An alanine in a strand of the target, a bacterial DUF7768 domain-containing protein, offers a binder both backbone hydrogen bonds and a small nonpolar side chain to lean against. The starting design, a 63-residue minibinder, lays a loop along this strand and a long helix across the neighbouring surface.

Target sequence: MKRPLAYITAPWSKNPHENAVNAASYCRQVYDAGYSPVCPVLFLPLFLKDEIPQEHKDGIDIARDYLRRSHVLVVCGHSTDETVKNDIATAERLRITATTLDGILTVKGQGREKGGAHHA

Starting binder sequence: MSEEEVRRIVRKELRRKRIFIDDYIDGLFKSFTPEERKIAYEVLYEVMREFREELKRERREEQ

Here is the predicted structure of the unmutated complex.
């Protein structure tokens, strides 16, 4: 069985440790839903120094390479910040479907309790 | 609008945009009544399920 490749984006914080913990959690949930997760925030900081301008630019390019090869963009978290907006715009230009983590979990669970439906 | 009209309009927009993000969806249906919004979200999940099935078919055809 081939899992679709799912690029994970979120409104990442300024705390790298918090981001890594959240990224791992998102990856696990997306994997449980039957996707191959990819989340560059989880690993790019291990070998790129964001304070170096060229490496900052390269990190953006590398992340985009992963998104370009993905089948779906999965928005995690509870807000749509500039990073998330840019990733959605990129996915739209590349005709990659964009959805939410809640949406993926709802479809997998057959909508048992409408887990992806937000309360009004 | 009737339920059928709401379903048709919502399906057309969701299939065209392929963006199933809550903030975008809420904005798209801002002018809907609460009853119409309920129907719109039902269609949202129907379309998302169709997308999953389409992706399965595409992956099978990729070898």

All structures and binding changes here are computed predictions, with no laboratory measurement behind them. Each mutant is made from the best design so far and compared with it.

## Mutant 1: threonine at 18

In the binder's loop, R18 hydrogen-bonds to target T97 and pairs its backbone with that alanine, A98. Is binding gained or reduced with R to T at position 18?

Prediction: Reduced. The mutant cannot be placed reliably on the target. Threonine may be too short to reproduce arginine's side-chain bonding.

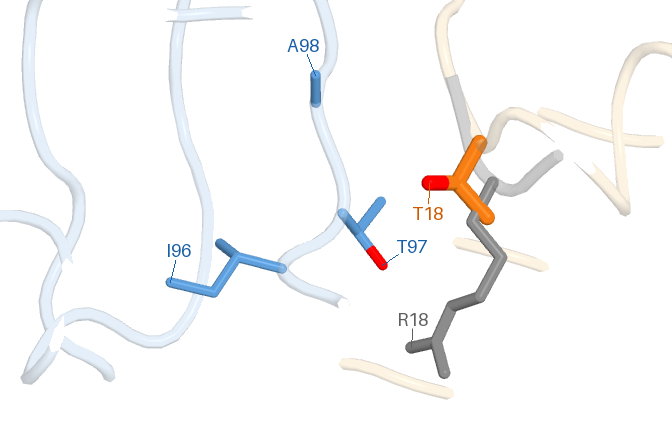
R to T at position 18 near target I96, T97 and A98, with the old side chain gray, the new one orange and target residues blue. Here and below, any dashes link polar atoms that lie close in one sampled model; only those that persist from model to model count as bonds in the text.

## Mutant 2: isoleucine at 18

The binder keeps R18 and its bonds to target T97 and A98. If it carried R to I at position 18, would binding get stronger?

Prediction: No, it would weaken, and no dependable pose emerges. Isoleucine's side chain cannot form hydrogen bonds, which probably matters here.

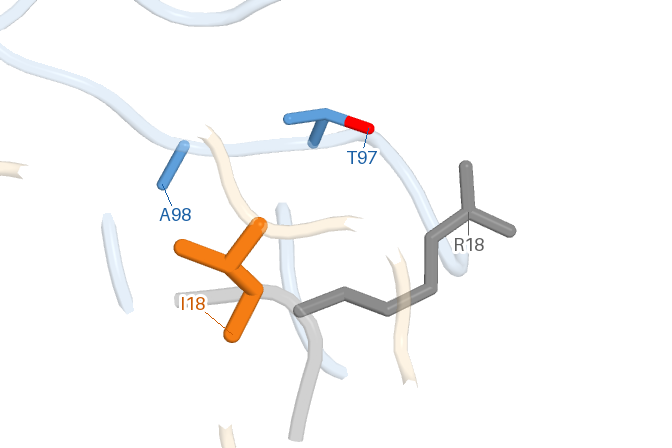
R to I at position 18, with target T97 and A98.

## Mutant 3: glutamate at 59

R59, in the binder's third helix, lies against target K2, P4 and H71 and hydrogen-bonds to the backbone of R3. Does R to E at position 59 make the binder less effective?

Prediction: Yes, less effective. Its placement becomes uncertain. A shorter, acidic side chain may cover this patch poorly.

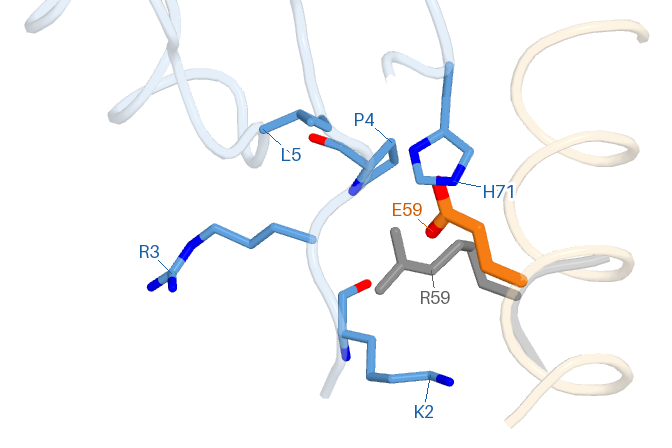
R to E at position 59, overlaid on the earlier pose, with target K2, R3, P4 and H71.

## Mutant 4: methionine at 52

R52, in the same helix, only grazes target Y35 and V107. Is binding gained or reduced with R to M at position 52?

Prediction: Neither; it is about the same. M52 rests on target Y35, while binder K56 picks up Y35 and a hydrogen bond to the target's A33 backbone. These contacts bring no clear advantage, so the starting design stays.

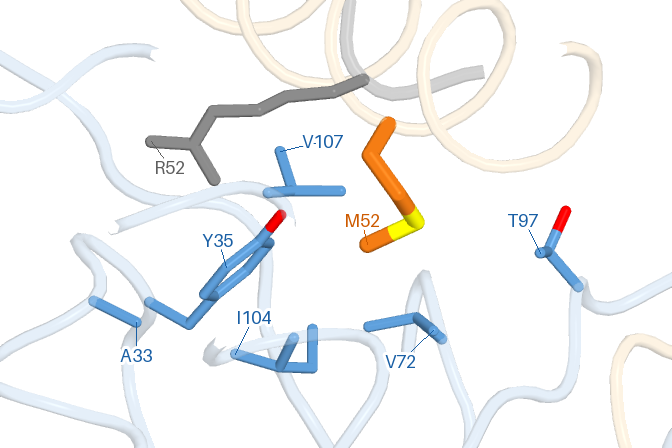
R to M at position 52, with target A33, Y35 and V107.

## Mutant 5: lysine at 19

The binder's loop residue I19 sits against target I88 and E92. Would R18's neighbour bind more strongly with I to K at position 19?

Prediction: No, binding would weaken, leaving no trustworthy pose. Lysine could complement E92's charge, but this spot seems to prefer a branched nonpolar group.

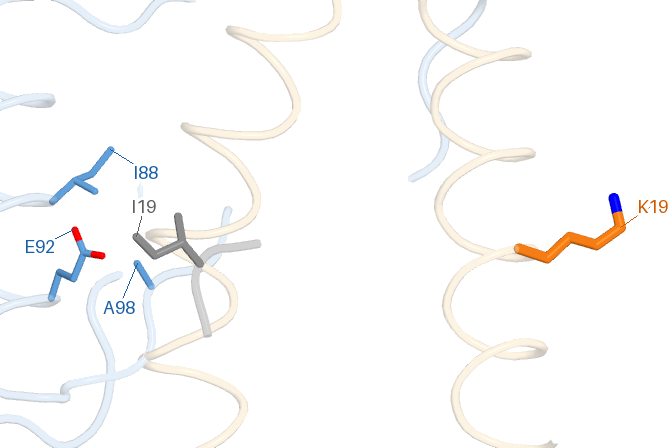
I to K at position 19, overlaid on the earlier pose, with target I88, E92 and A98.

## Mutant 6: glutamate at 20

Next in the loop, F20 covers target T97 and T99 and bonds backbone to backbone with A98. Does F to E at position 20 render the binder less effective?

Prediction: Yes, less effective, with the binding arrangement unresolved. Holding a charge against the strand probably costs favorable contact with water.

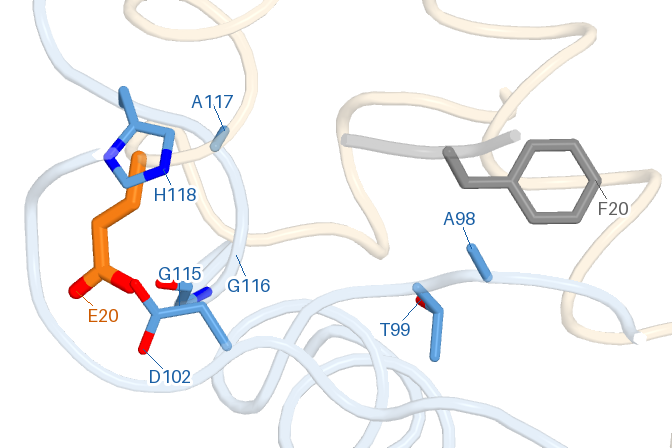
F to E at position 20, overlaid on the earlier pose, with target A98, T99 and D102.

## Mutant 7: tyrosine at 51

From the binder's third helix, F51 presses on target V72 and T97. Is binding gained or reduced with F to Y at position 51?

Prediction: Reduced. There is no reliable pose to inspect, but the added hydroxyl may lack room or a hydrogen-bond partner.

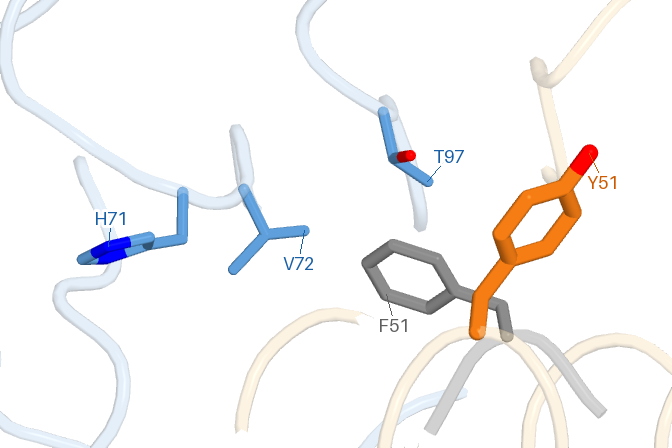
F to Y at position 51, with target H71, V72 and T97.

## Mutant 8: leucine at 21

I21, in the binder's loop, nestles among target V75, I88, A98, T99 and T100. If the binder carried I to L at position 21, would it bind more strongly?

Prediction: No, more weakly, and its position on the target is in doubt. These side chains are equal in size, so the pocket probably favors isoleucine's branching close to the backbone.

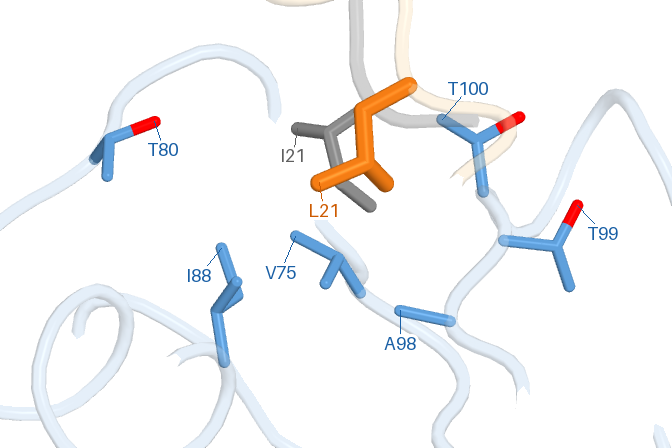
I to L at position 21, with target V75, I88, A98, T99 and T100.

## Mutant 9: asparagine at 20

Binder F20 still lies over target T97 and T99. Does F to N at position 20 make binding less effective?

Prediction: Yes, less effective. No convincing complex forms. Asparagine is neutral, which suggests that charge alone does not explain the glutamate result.

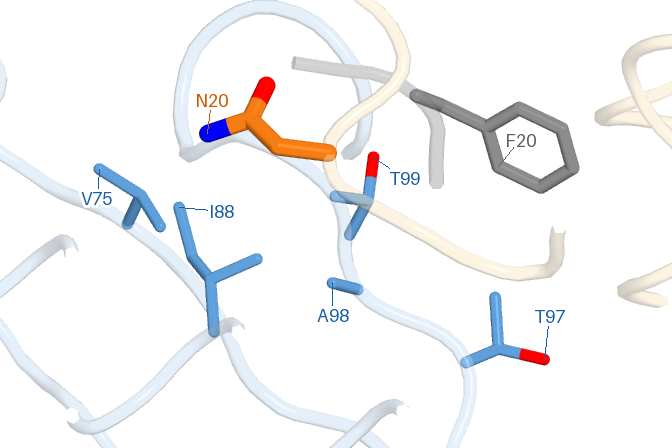
F to N at position 20, overlaid on the earlier pose, with target T97, A98 and T99.

## Mutant 10: glutamine at 20

Glutamine is one carbon longer than asparagine. Is binding gained or reduced when F to Q at position 20 replaces the ring that touches target T97 and T99?

Prediction: Reduced, again without a settled pose. Polar side chains appear ill-suited to this position.

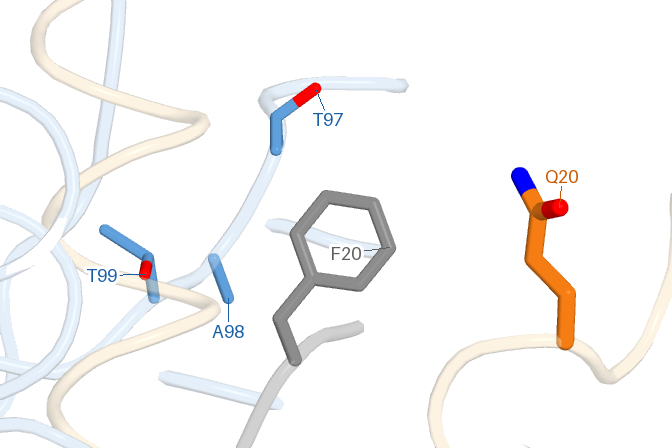
F to Q at position 20, overlaid on the earlier pose, with target T97, A98 and T99.

## Mutant 11: lysine at 44

L44, in the binder's third helix, makes no lasting contact with the target. Would L to K at position 44 strengthen binding?

Prediction: Yes, it would get far stronger, and K44 is carried forward. The lysine has no consistent target partner either, so contacts do not explain the gain. An effect on the binder's own fold or surface charge is possible.

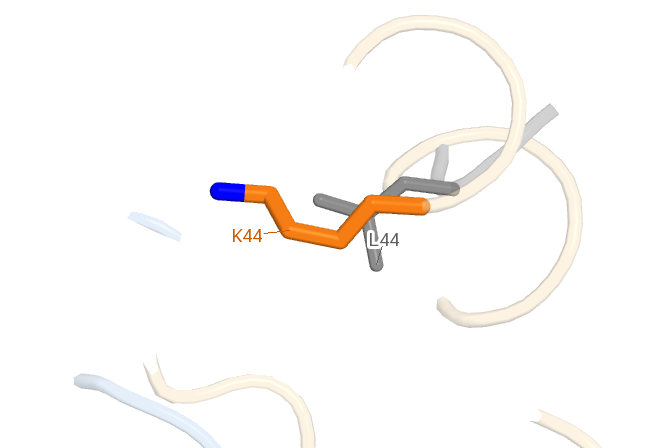
L to K at position 44, with no target residue close enough to draw.

## Mutant 12: leucine at 17

In this new best design so far, K17 of the first helix forms a salt bridge with target E92. Does K to L at position 17 render the binder less effective?

Prediction: Yes, far less effective. The binder no longer docks with any certainty. Leucine cannot pair with a charge, and the missing salt bridge is the likely cause.

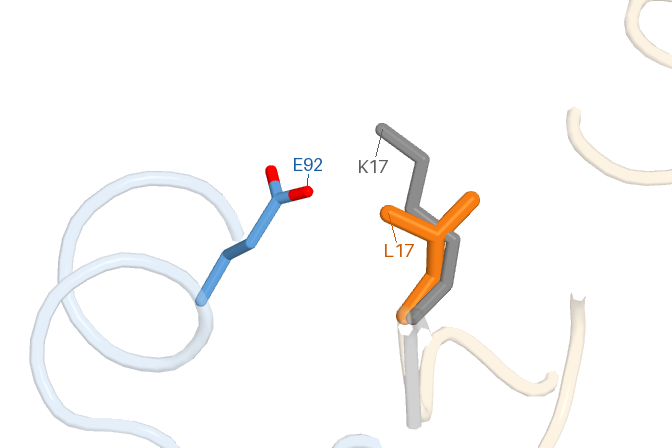
K to L at position 17, overlaid on the earlier pose, with target E92.

## Mutant 13: leucine at 52

Binder R52 now hydrogen-bonds to the target's A33 backbone and sits near the likewise positive target K108. Is binding gained or reduced with R to L at position 52?

Prediction: Gained, and L52 is kept. It meets target I104 and V107. Elsewhere, binder Y24 gains packing and a hydrogen bond with target E92, and binder I19 trades target I88 for A98. Binder R18 loses its packing on target T97 and its closeness to positive R95.

A compact nonpolar fit and less repulsion may both help. Methionine also removes the charge, without benefit in the starting design, so shape or background probably matters.

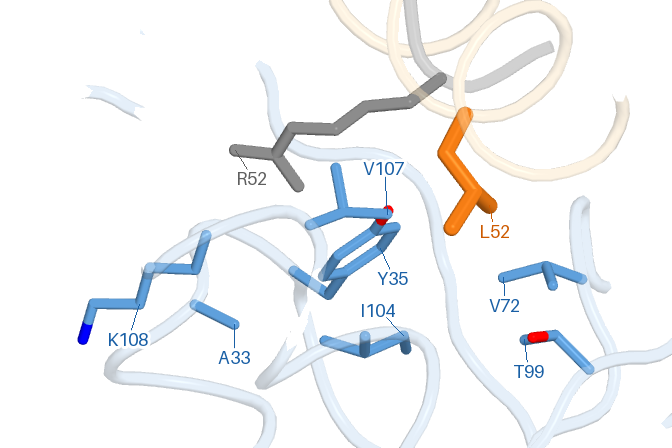
R to L at position 52, with target A33, I104, V107 and K108.

## Mutant 14: phenylalanine at 18

Binder R18 bonds here to target T97 and the backbones of R95 and A98. If the binder carried R to F at position 18, would binding get stronger?

Prediction: No, it would weaken instead. F18 keeps the A98 pairing and lies against R95 and T97 without hydrogen-bonding to them. Binder R59 gains a bond to the target's R3 backbone, and binder R60 touches target M1. These additions apparently cannot replace arginine's hydrogen bonds.

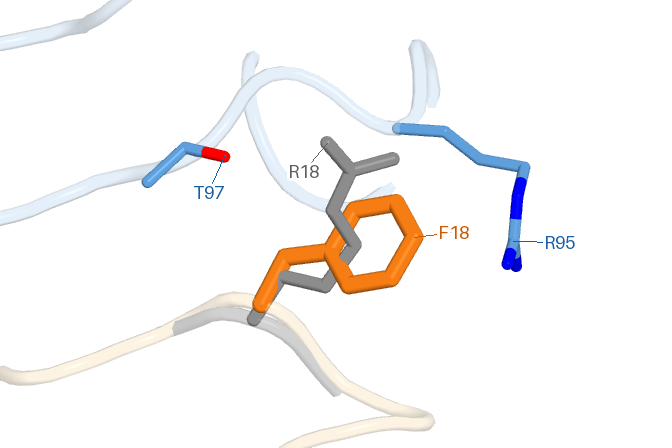
R to F at position 18, with target R95 and T97.

## Mutant 15: tyrosine at 59

Binder R59 currently rests against target R3, P4 and H71. Does R to Y at position 59 make the binder less effective?

Prediction: No; about equally effective, so R59 stays. Tyrosine covers the same residues and adds target K2. Together with the glutamate result, this suggests that broad packing matters more here than positive charge.

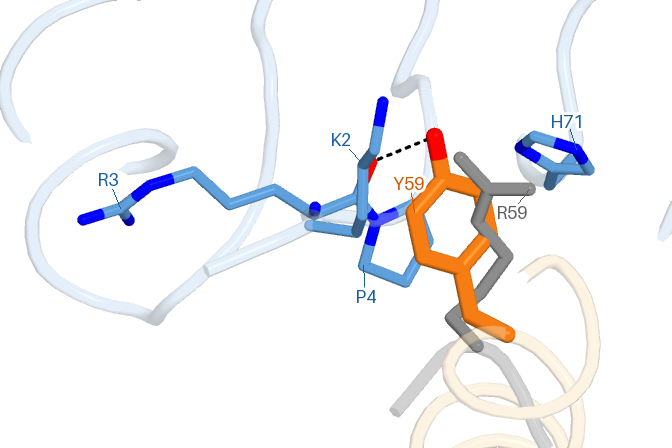
R to Y at position 59, with target K2, R3, P4 and H71.

## Mutant 16: isoleucine at 55

L55, in the binder's third helix, contacts target P4, H71 and V72. Is binding gained or reduced with L to I at position 55?

Prediction: Gained, and I55 is carried forward. It keeps P4 and exchanges H71 and V72 for T97. Binder R18 regains packing on T97, and binder R59 bonds to the target's R3 backbone. The different branching may seat the helix better.

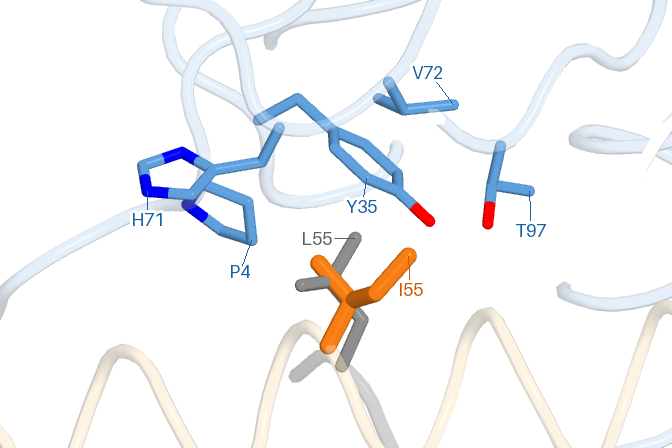
L to I at position 55, with target P4, H71, V72 and T97.

## Mutant 17: phenylalanine at 52

Binder L52 now leans on target V107. Would binding get stronger with L to F at position 52?

Prediction: No, it would weaken. The ring reaches target T99, I104 and V107, and binder F20 also meets T99. However, binder M48 loses T99, and binder D23 loses its hydrogen bond to target T80. The extra bulk may displace other parts of the interface.

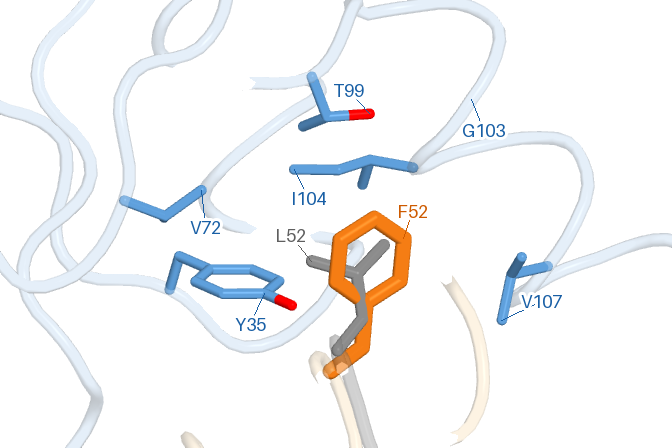
L to F at position 52, with target T99, I104 and V107.

## Mutant 18: lysine at 19 in a new setting

In the best design so far, I19 touches target E92 and A98. Does I to K at position 19 render this binder less effective?

Prediction: Yes, far less effective. K19 contacts target I88 and forms a salt bridge with E92, but binder Y24 loses its hold on E92, and binder M48 leaves target T99. The new bridge may simply compete with existing interactions.

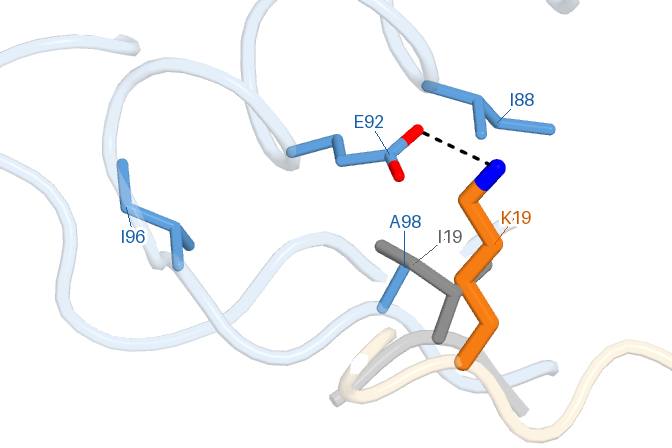
I to K at position 19, with target I88, E92 and A98.

## Mutant 19: leucine at 20

Binder F20 lies on target T97 and pairs with the A98 backbone. Is binding gained or reduced with F to L at position 20?

Prediction: Gained, and L20 is kept. It retains only the backbone pairing, while binder I21, M48 and F51 gain contact with target A98, V107 and T97, respectively. A smaller side chain that remains nonpolar may let the others settle closer.

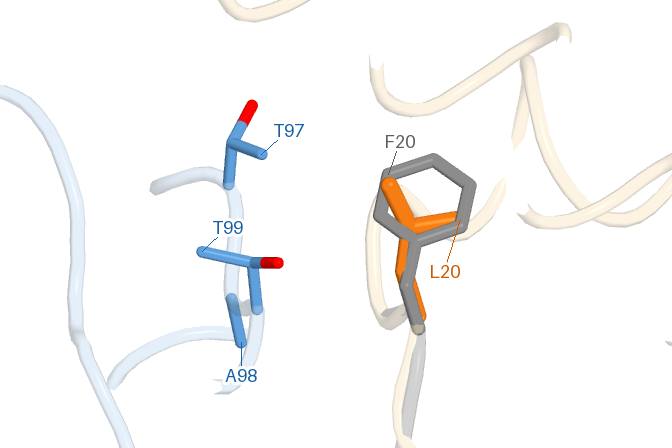
F to L at position 20, with target T97, A98 and T99.

## What the target wants

The best design overall combines L to K at position 44, R to L at position 52, L to I at position 55 and F to L at position 20. It is predicted to bind far better than the start, with a confidently modelled interface.

Final binder sequence: MSEEEVRRIVRKELRRKRILIDDYIDGLFKSFTPEERKIAYEVKYEVMREFLEEIKRERREEQ

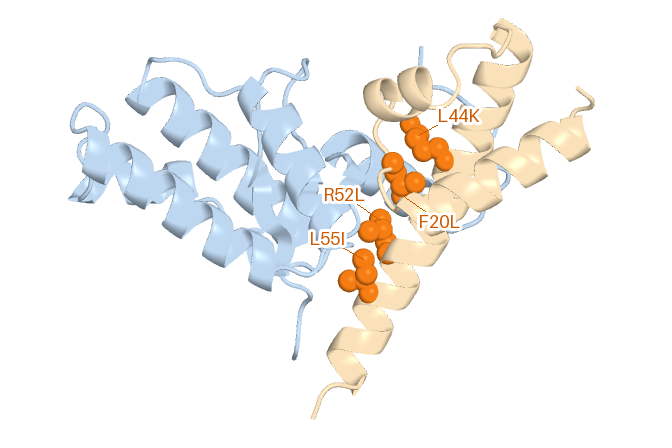
The final complex, with the target pale blue, the binder pale orange and side chains that differ from the start as orange spheres.

The predictions favor a binder loop whose backbone pairs with target A98 at positions 18 and 20. Around that pairing, they favor K17 for a salt bridge to target E92, R18 for hydrogen bonding to target T97, isoleucines at 19 and 21 against target I88, and leucine at 20. Binder D23 and Y24 add modelled hydrogen bonds to target T80 and E92.

Along the binder's third helix, they favor nonpolar side chains of particular shapes: F51 on target T97, L52 on I104, and I55 on P4 and T97, with binder M48 packing alongside. Position 59 accepts arginine or tyrosine, and lysine is preferred to leucine at 44 despite having no steady target contact.

The predictions argue against polar residues at 19 and 20, replacing K17 or R18, leucine at 21, a hydroxyl on the ring at 51, a bulky ring at 52 and glutamate at 59.